# Editing an antibody against an antirestriction protein

The starting design is an antibody Fv that sits across a helix and neighbouring loop of an antirestriction protein from Pseudomonadaceae.

Target: MTQQQDTLVTVSSRRVPVRSRLNTLPRHFGRLMMVVEHAVMDAMGELSSAYEGGYWEFYELSNGGFYMAPTSPERLMLLSQGSGNEGELTADASGIVACLFALNRVWATYQTDDLANHYHWLLAFAREHAEWDTIAHIID

Starting design: VH: QVQLVQSGAEVKKPGASVKVSCKAFGYTFTNYDIHWVRQAPGQGLEWVGWINPNIGETNYAQKFQGRVTMTRDTSISTAYMELSRLRSDDTAVYYCARYKRYKTGFSIWGQGTMVTVSS VL: DIQMTQSPSSVSASVGDRVTIACRASESVLKYLNWYQQRPGKAPQLLIYAASKLQSGVPSRFSGSGSGTDFTLTINSLQPEDFATYYCQQRLFYPFTFGGGTKLEIK

Backbone model:
């Protein structure tokens, strides 16, 4: 007898410690690591004209995924240029959105299974995020 | 008003070390990586590496690995580059530059520090 | 490492001339290509980023084009202050690499 009905496996995140940061992007993306990082930064700049840079944390997801997010400012207004959908998010959630746009964009060029997997792993985490309604609106 | 001001010229003998400073003004020092680029007399530009001043994370070009150390002191908004076991072909102007990943890259440069290595 | 090859290495031109400088990357750098101007004794200054976008404060006589491996910098109607050395630089992959430079001299 199942104790839990088809329990949803919650995707957790863990902040990558400083000593591990240089190995994190290569482990996830290999030769495409800097292409992905550039795409994330471009996506953030396109989503938020007010964004002026800053320090980004890296996060490992329990399903094998990865994302990065700024630490400042605490909140950002994001606007999707394609759809015109907008919303205010925490720095953490804005990083998730930037990473989803970036992974989709890099996949459109390189079409690897690994990039598609990273997109879906991050999306699974995003669906459990407290700000999911706003995330879903912006990425729609 | 945004600027990077570097320490003065240095003359060193082969085998010595040099430490160049780069002080930031007019912006939040910990928000942007500081990159170091050098230029030998009459030559082009060569990337040395970067430091993340928030957490002290560094990345060096393979050519300099083992001889360069980049550090910072956030209390005075200053980055440092130390190059050891100097040789004559390390003679160059050493620049620091603020790096902006999402747009322009190196839009703000220090004035450069001439390091001369001679017997 | 991505090698950046500039041509020509030098060019003589007159005020009012149009000059084109080429930069070739050994593999695609997409649009992550910058152009810098360096006057004698001075630090490089950013002119063009993302292959074609003009940095704030740079005169419109400067323009950039290209993507992938082949890029050009064009200077229309040269002015006396344009006589300098110009460098392309890719920032897609570490180590960041620069072209060898093009020295623009007054004829």
């Amino acid at each position: 007898m199942t104790q839990q009905q088809d329990t949803l496996v919650t995707v957790s995140s863990r902040r990558v410690p400083v000593r591990s940061r240089l190995n994190t992007l290569p482990r996830h993306f290999g030769r495409l690591m800097m292409v992905v990082e550039h795409a994330v930064m471009d996506a953030m700049g396109e989503l938020s004209s007010a964004y002026e840079g800053g320090y980004w944390e890296f996060y490992e997801l329990s399903n094998g995924g990865f994302y990065m997010a700024p630490t400042s400012p605490e909140r950002l207004m994001l606007l999707s240029q394609g759809s015109g959908n907008e919303g205010e998010l925490t720095a953490d959630a804005s990083g998730i959105v930037a990473c989803l746009f970036a992974l989709n964009r890099v996949w459109a060029t390189y079409q690897t299974d690994d990039l598609a997997n990273h997109y879906h792993w991050l999306l699974a985490f995003a669906r459990e995020h407290a700000e999911w309604d706003t995330i879903a609106h912006i990425i729609d | 008003q945004v600027q990077l001001v570097q320490s003065g010229a240095e003359v060193k003998k082969p085998g010595a070390s040099v430490k160049v400073s780069c002080k930031a003004f007019g912006y939040t020092f910990t928000n942007y990586d500081i990159h170091w680029v050098r230029q030998a007399p009459g030559q082009g530009l060569e990337w040395v590496g970067w430091i993340n001043p928030n957490i002290g994370e560094t990345n060096y070009a393979q050519k300099f690995q083992g001889r360069v150390t980049m550090t910072r002191d956030t209390s005075i908004s200053t980055a440092y580059m130390e190059l050891s076991r100097l040789r004559s072909d390390d003679t160059a102007v050493y620049y620091c530059a603020r790096y902006k990943r999402y747009k322009t890259g190196f839009s703000i440069w220090g004035q450069g520090t001439m390091v001369t290595v001679s017997s | 490492d991505i090698q950046m090859t500039q041509s020509p290495s030098s060019v003589s031109a007159s005020v009012g001339d149009r000059v084109t400088i080429a930069c070739r990357a050994s593999e695609s750098v997409l649009k992550y290509l910058n152009w810098y101007q360096q006057r004698p004794g001075k630090a490089p200054q950013l002119l063009i980023y993302a292959a074609s976008k003009l940095q704030s404060g740079v005169p419109s006589r400067f323009s950039g084009s290209g993507s992938g491996t082949d890029f050009t910098l064009t200077i229309n109607s040269l002015q006396p202050e344009d006589f300098a050395t110009y460098y392309c630089q890719q920032r897609l992959f570490y180590p960041f690499t620069f072209g060898g430079g093009t020295k623009l001299e007054i004829k």

Numbering is sequential along each chain. Antibody residues are marked heavy or light, and all others belong to the target.

The light chain covers helix residues M34, V35, H38 and D42. From CDR-H3, heavy R101 pairs with E37, while heavy Y102 lies against M41, Y51 and E52. CDR-H1 meets the loop at E52 and G54, and CDR-H2 reaches V18, R21, L22 and Y55.

All structures and binding effects are computed, not measured, and may be mistaken. Each step edits the template, the best design so far, and is compared with it.

## 1. Heavy E57D, light Y32N and light Y94L

Together, heavy E57D, light Y32N and light Y94L are predicted to diminish binding greatly. In the template, heavy E57 forms a salt bridge with R21, light Y32 touches H38 and hydrogen-bonds to D42, and light Y94 rests on M34. Shorter side chains may not reach these partners, but the variant cannot be placed reliably enough to tell. The template stays.

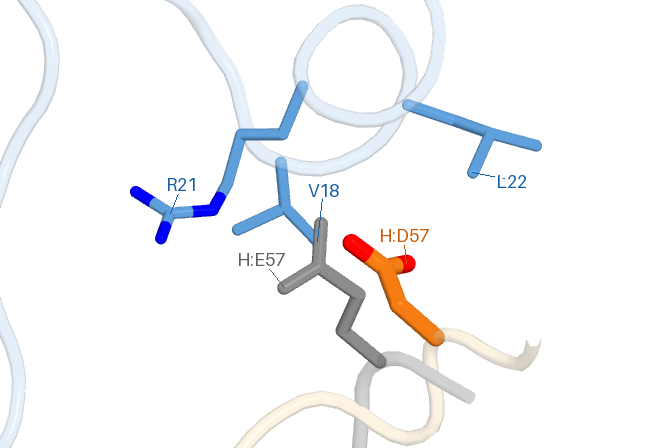
Heavy E57D is shown near V18, R21 and L22, with the old side chain gray, the new one orange and target residues blue. Here and below, any dashes link polar atoms that lie close in one sampled model; a bond that most other predictions lack is treated as absent in the text.

## 2. Heavy N54Y and E57I

With heavy N54Y and heavy E57I, the design ranks higher. Heavy Y54 keeps the contact with Y55, now through an aromatic ring. Heavy I57 trades the R21 salt bridge for packing against V18, R21 and L22. More nonpolar surface plausibly suits this patch, though neither edit can be credited alone. Both enter the template.

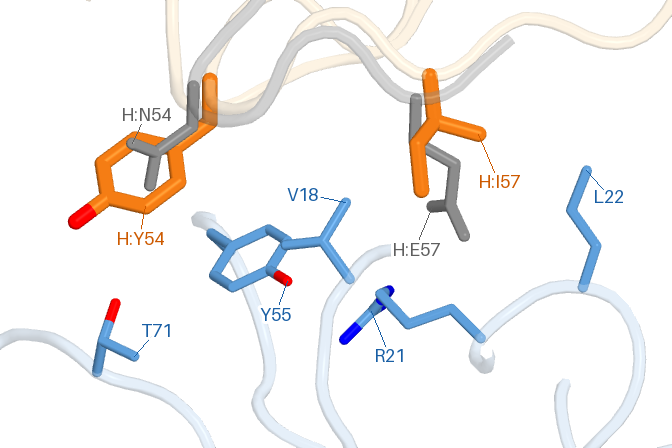
Heavy E57I and heavy N54Y appear with target V18, R21, L22 and Y55.

## 3. Heavy Y102W

Heavy Y102W is predicted to boost binding. In this template, the tyrosine touches M41 and hydrogen-bonds to the Y51 backbone. Tryptophan does both and also reaches G45, E52 and G53, suggesting that its larger ring better fills the space between helix and loop. Heavy N31 also gains a hydrogen bond to the E52 backbone. The edit is carried forward.

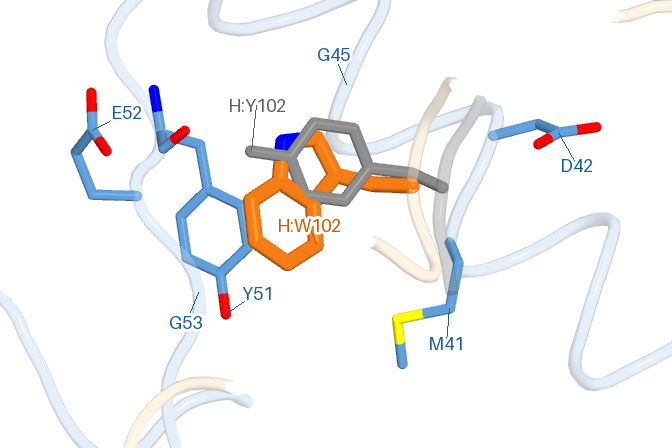
Heavy Y102W is drawn among target M41, G45, Y51, E52 and G53.

## 4. Light Y32R

The light Y32R variant is expected to be a much weaker binder. Tyrosine lies against H38 and D42 and hydrogen-bonds to the latter. Arginine bonds to H38 and forms a salt bridge with D42, which looks favorable, so its own contacts do not explain the drop. Lost packing of light L92 on H38 and light F93 on M34 may contribute. The tyrosine stays.

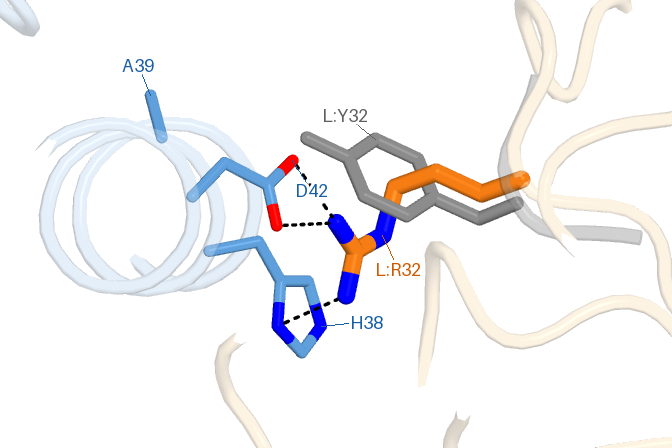
Light Y32R is shown beside target H38, A39 and D42.

## 5. Heavy D33S

Heavy D33S ranks about level with the template. Neither aspartate nor serine makes a consistent target contact, which may be why removing the charge matters little. The edit is not kept.

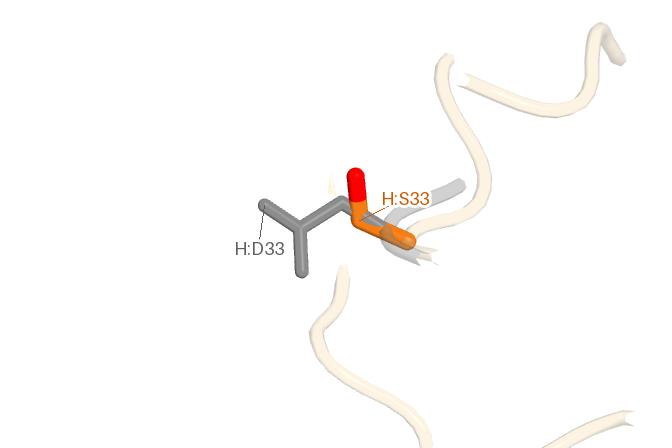
Heavy D33S has no target residue close enough to draw.

## 6. Heavy Y99W

Heavy Y99W makes the design far less likely to bind, by the model. Either ring only grazes H38. Elsewhere, CDR-H2 gains some packing, but heavy N31 loses its hydrogen bonds to E52 and G54, and heavy W102 leaves G45. The added bulk may disturb neighbouring loops. The template is unchanged.

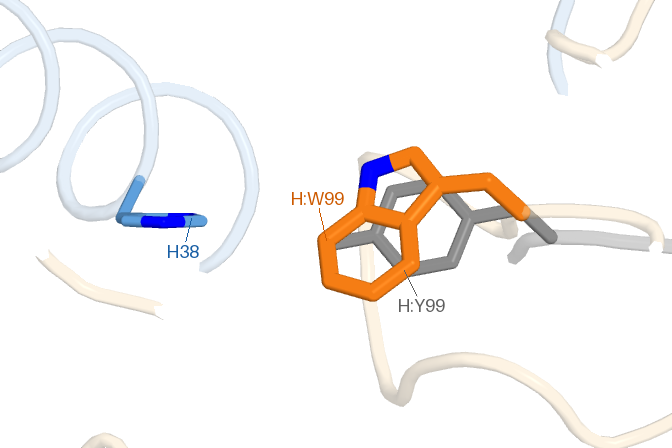
Heavy Y99W appears with target H38.

## 7. Heavy W102N, light Y32N and light R91H

The combination of heavy W102N, light Y32N and light R91H ranks far lower. Of the tryptophan's partners, heavy N102 retains only M41. Light N32 loses D42, light H91 loses the backbone hydrogen bond to H38, and the antibody shifts on the target. Smaller side chains probably leave the helix poorly covered, although their effects cannot be separated. None is kept.

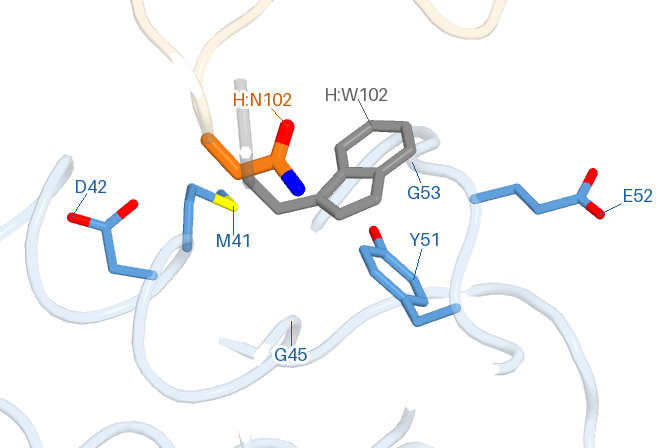
Heavy W102N is shown with target M41, G45, Y51, E52 and G53.

## 8. Heavy R101H and light L92K

Pairing heavy R101H with light L92K is predicted to diminish binding. Histidine touches E37 and M41 but lacks arginine's salt bridge to E37. Lysine preserves the backbone hydrogen bond to H38 but gives up leucine's packing on V35 and H38. Either loss could be responsible, and the template stands.

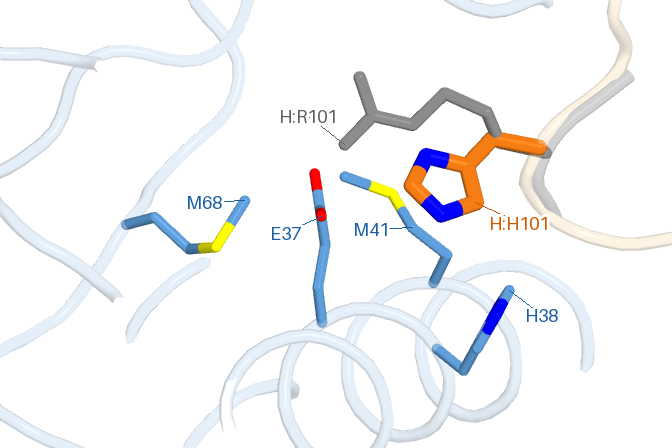
Heavy R101H is drawn near target E37, H38 and M41.

## 9. Heavy F106L, light L92F and light F93Y

With heavy F106L, light L92F and light F93Y, the design is expected to be a stronger binder. Heavy position 106 has no stable target contact before or after. Light F92 keeps leucine's contacts with V35 and H38, while light Y93 holds M34 but loses V35. The phenylalanine ring may cover the helix better, but the contacts reveal no clear cause. All three edits join the template.

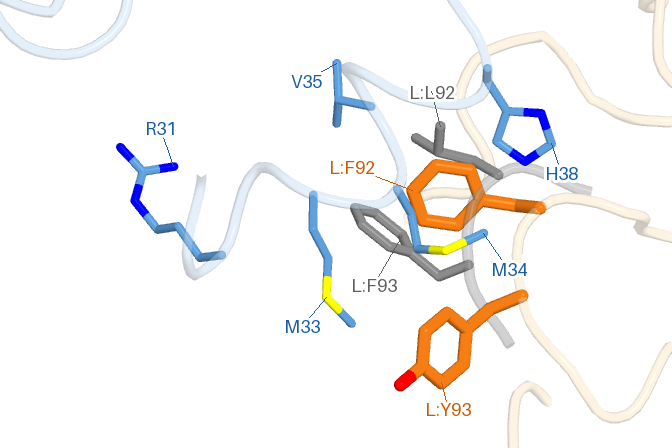
Light L92F and light F93Y appear beside target M34, V35 and H38.

## 10. Heavy N31E, light K31N and light Y32H

By the model, heavy N31E, light K31N and light Y32H make binding far less likely. No dependable pose emerges, so only the old contacts offer clues. Heavy N31 bonds to the backbone of E52, an acidic residue that might repel glutamate. The light edits replace the side chains that hold D42. All are discarded.

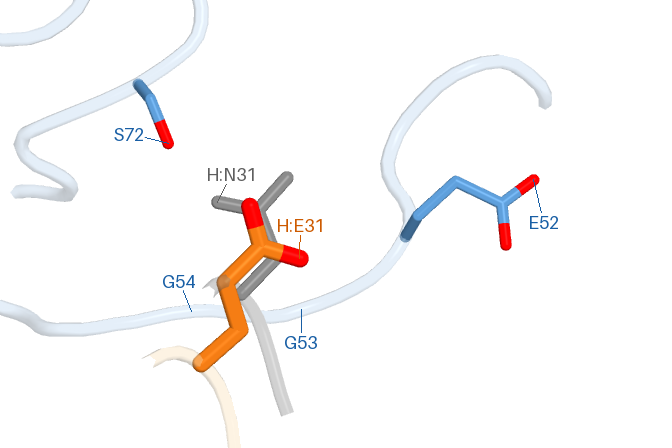
Heavy N31E is shown near target E52, G53, G54 and S72.

## 11. Heavy R101F and light Y32S

The design carrying heavy R101F and light Y32S ranks much lower. Phenylalanine lies against E37, H38 and M41 but cannot form arginine's salt bridge, and serine keeps none of tyrosine's hold on H38 and D42. Heavy W102 also loses its hydrogen bond to Y51. Extra packing apparently fails to offset these losses, and the template remains.

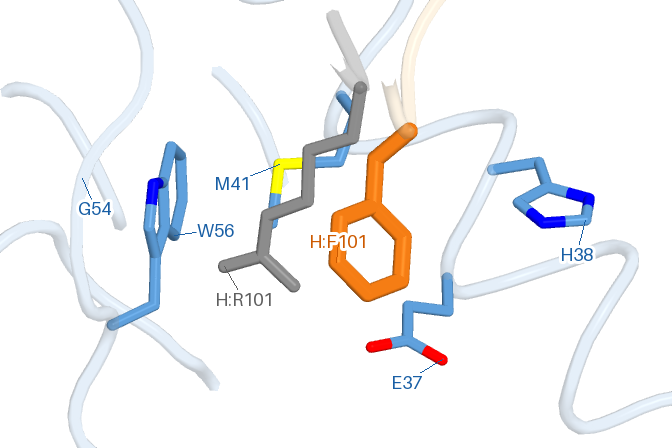
Heavy R101F is drawn with target E37, H38 and M41.

## 12. Heavy Y32R and light L30Y

Heavy Y32R with light L30Y is expected to give a far weaker binder. The arginine bonds to the E52 backbone but lacks tyrosine's packing on that residue, and heavy N31 loses its own bond there. Light Y30 keeps V35 and adds packing and a hydrogen bond with Y110. Disruption around E52 may outweigh that gain, though neither edit is tested alone. Both are dropped.

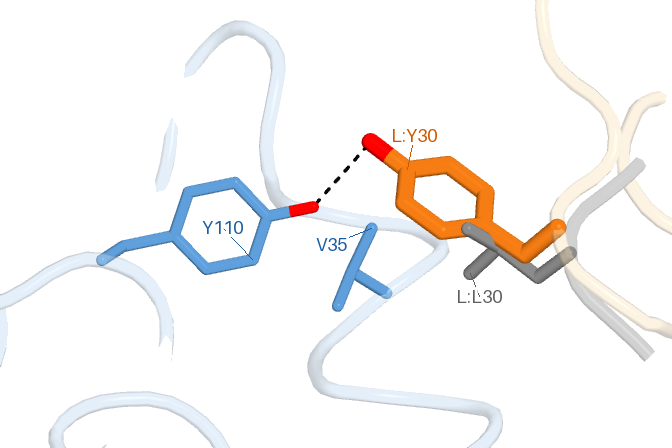
Light L30Y appears beside target V35 and Y110.

## 13. Heavy W102Y

The reversal heavy W102Y is predicted to diminish binding. Tyrosine retains M41, G45 and Y51 but no longer reaches E52 or G53, and heavy N31 loses its bond to E52. This mirrors step 3 and supports the inference that the larger ring fits better. Tryptophan stays.

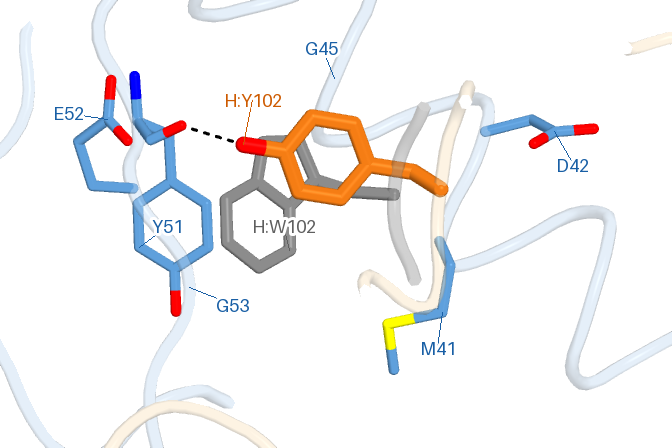
Heavy W102Y is shown among target M41, G45, Y51, E52 and G53.

## 14. Heavy R101Y, heavy W102Y and light F92L

With heavy R101Y, heavy W102Y and light F92L, the design ranks lower. A hydrogen bond replaces the E37 salt bridge, heavy Y102 lacks the bond to Y51, and light L92 lacks the backbone bond to H38. Heavy W102Y alone ranks lower in step 13, so the other edits' share is unclear. None is adopted.

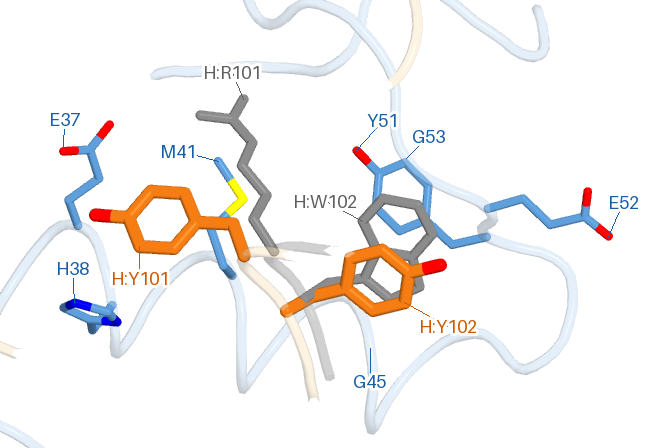
Heavy W102Y and heavy R101Y are drawn with target E37, H38, M41, Y51 and E52.

## The final design and what the target wants

The best design comes from step 9 and ranks far higher than the start, with a confidently predicted interface. It carries heavy N54Y, E57I, Y102W and F106L, plus light L92F and F93Y.

Final design: VH: QVQLVQSGAEVKKPGASVKVSCKAFGYTFTNYDIHWVRQAPGQGLEWVGWINPYIGITNYAQKFQGRVTMTRDTSISTAYMELSRLRSDDTAVYYCARYKRWKTGLSIWGQGTMVTVSS VL: DIQMTQSPSSVSASVGDRVTIACRASESVLKYLNWYQQRPGKAPQLLIYAASKLQSGVPSRFSGSGSGTDFTLTINSLQPEDFATYYCQQRFYYPFTFGGGTKLEIK

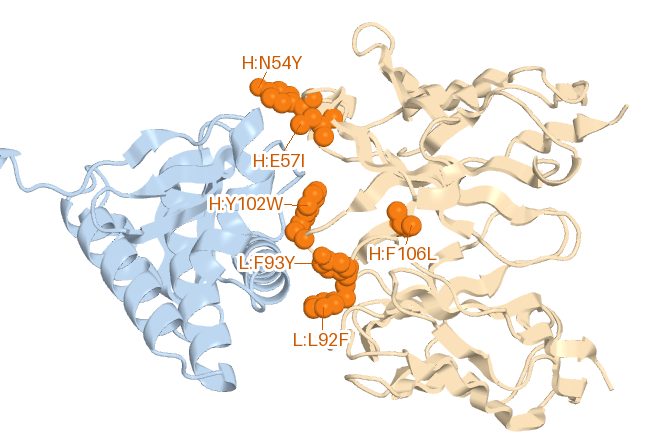
The final complex shows the target in pale blue, the binder in pale orange and side chains changed from the start as orange spheres.

The predictions most clearly favor tryptophan at heavy 102, spanning helix and loop, and tyrosine at light 32, against H38 and D42. Single edits support both.

Combined edits more tentatively favor positive charges at heavy 101 and light 31, facing E37 and D42, and asparagine at heavy 31 with tyrosine at heavy 32, beside E52. They also favor aromatic rings at light 92 and 93 along the helix, and tyrosine at heavy 54, against Y55, together with isoleucine at heavy 57.

The model disfavors enlarging heavy Y99 to tryptophan and combinations that shrink the central aromatic residues. A new salt bridge or hydrogen bond is not enough reason to disturb existing packing: steps 4 and 12 each gain such a contact and still rank far lower.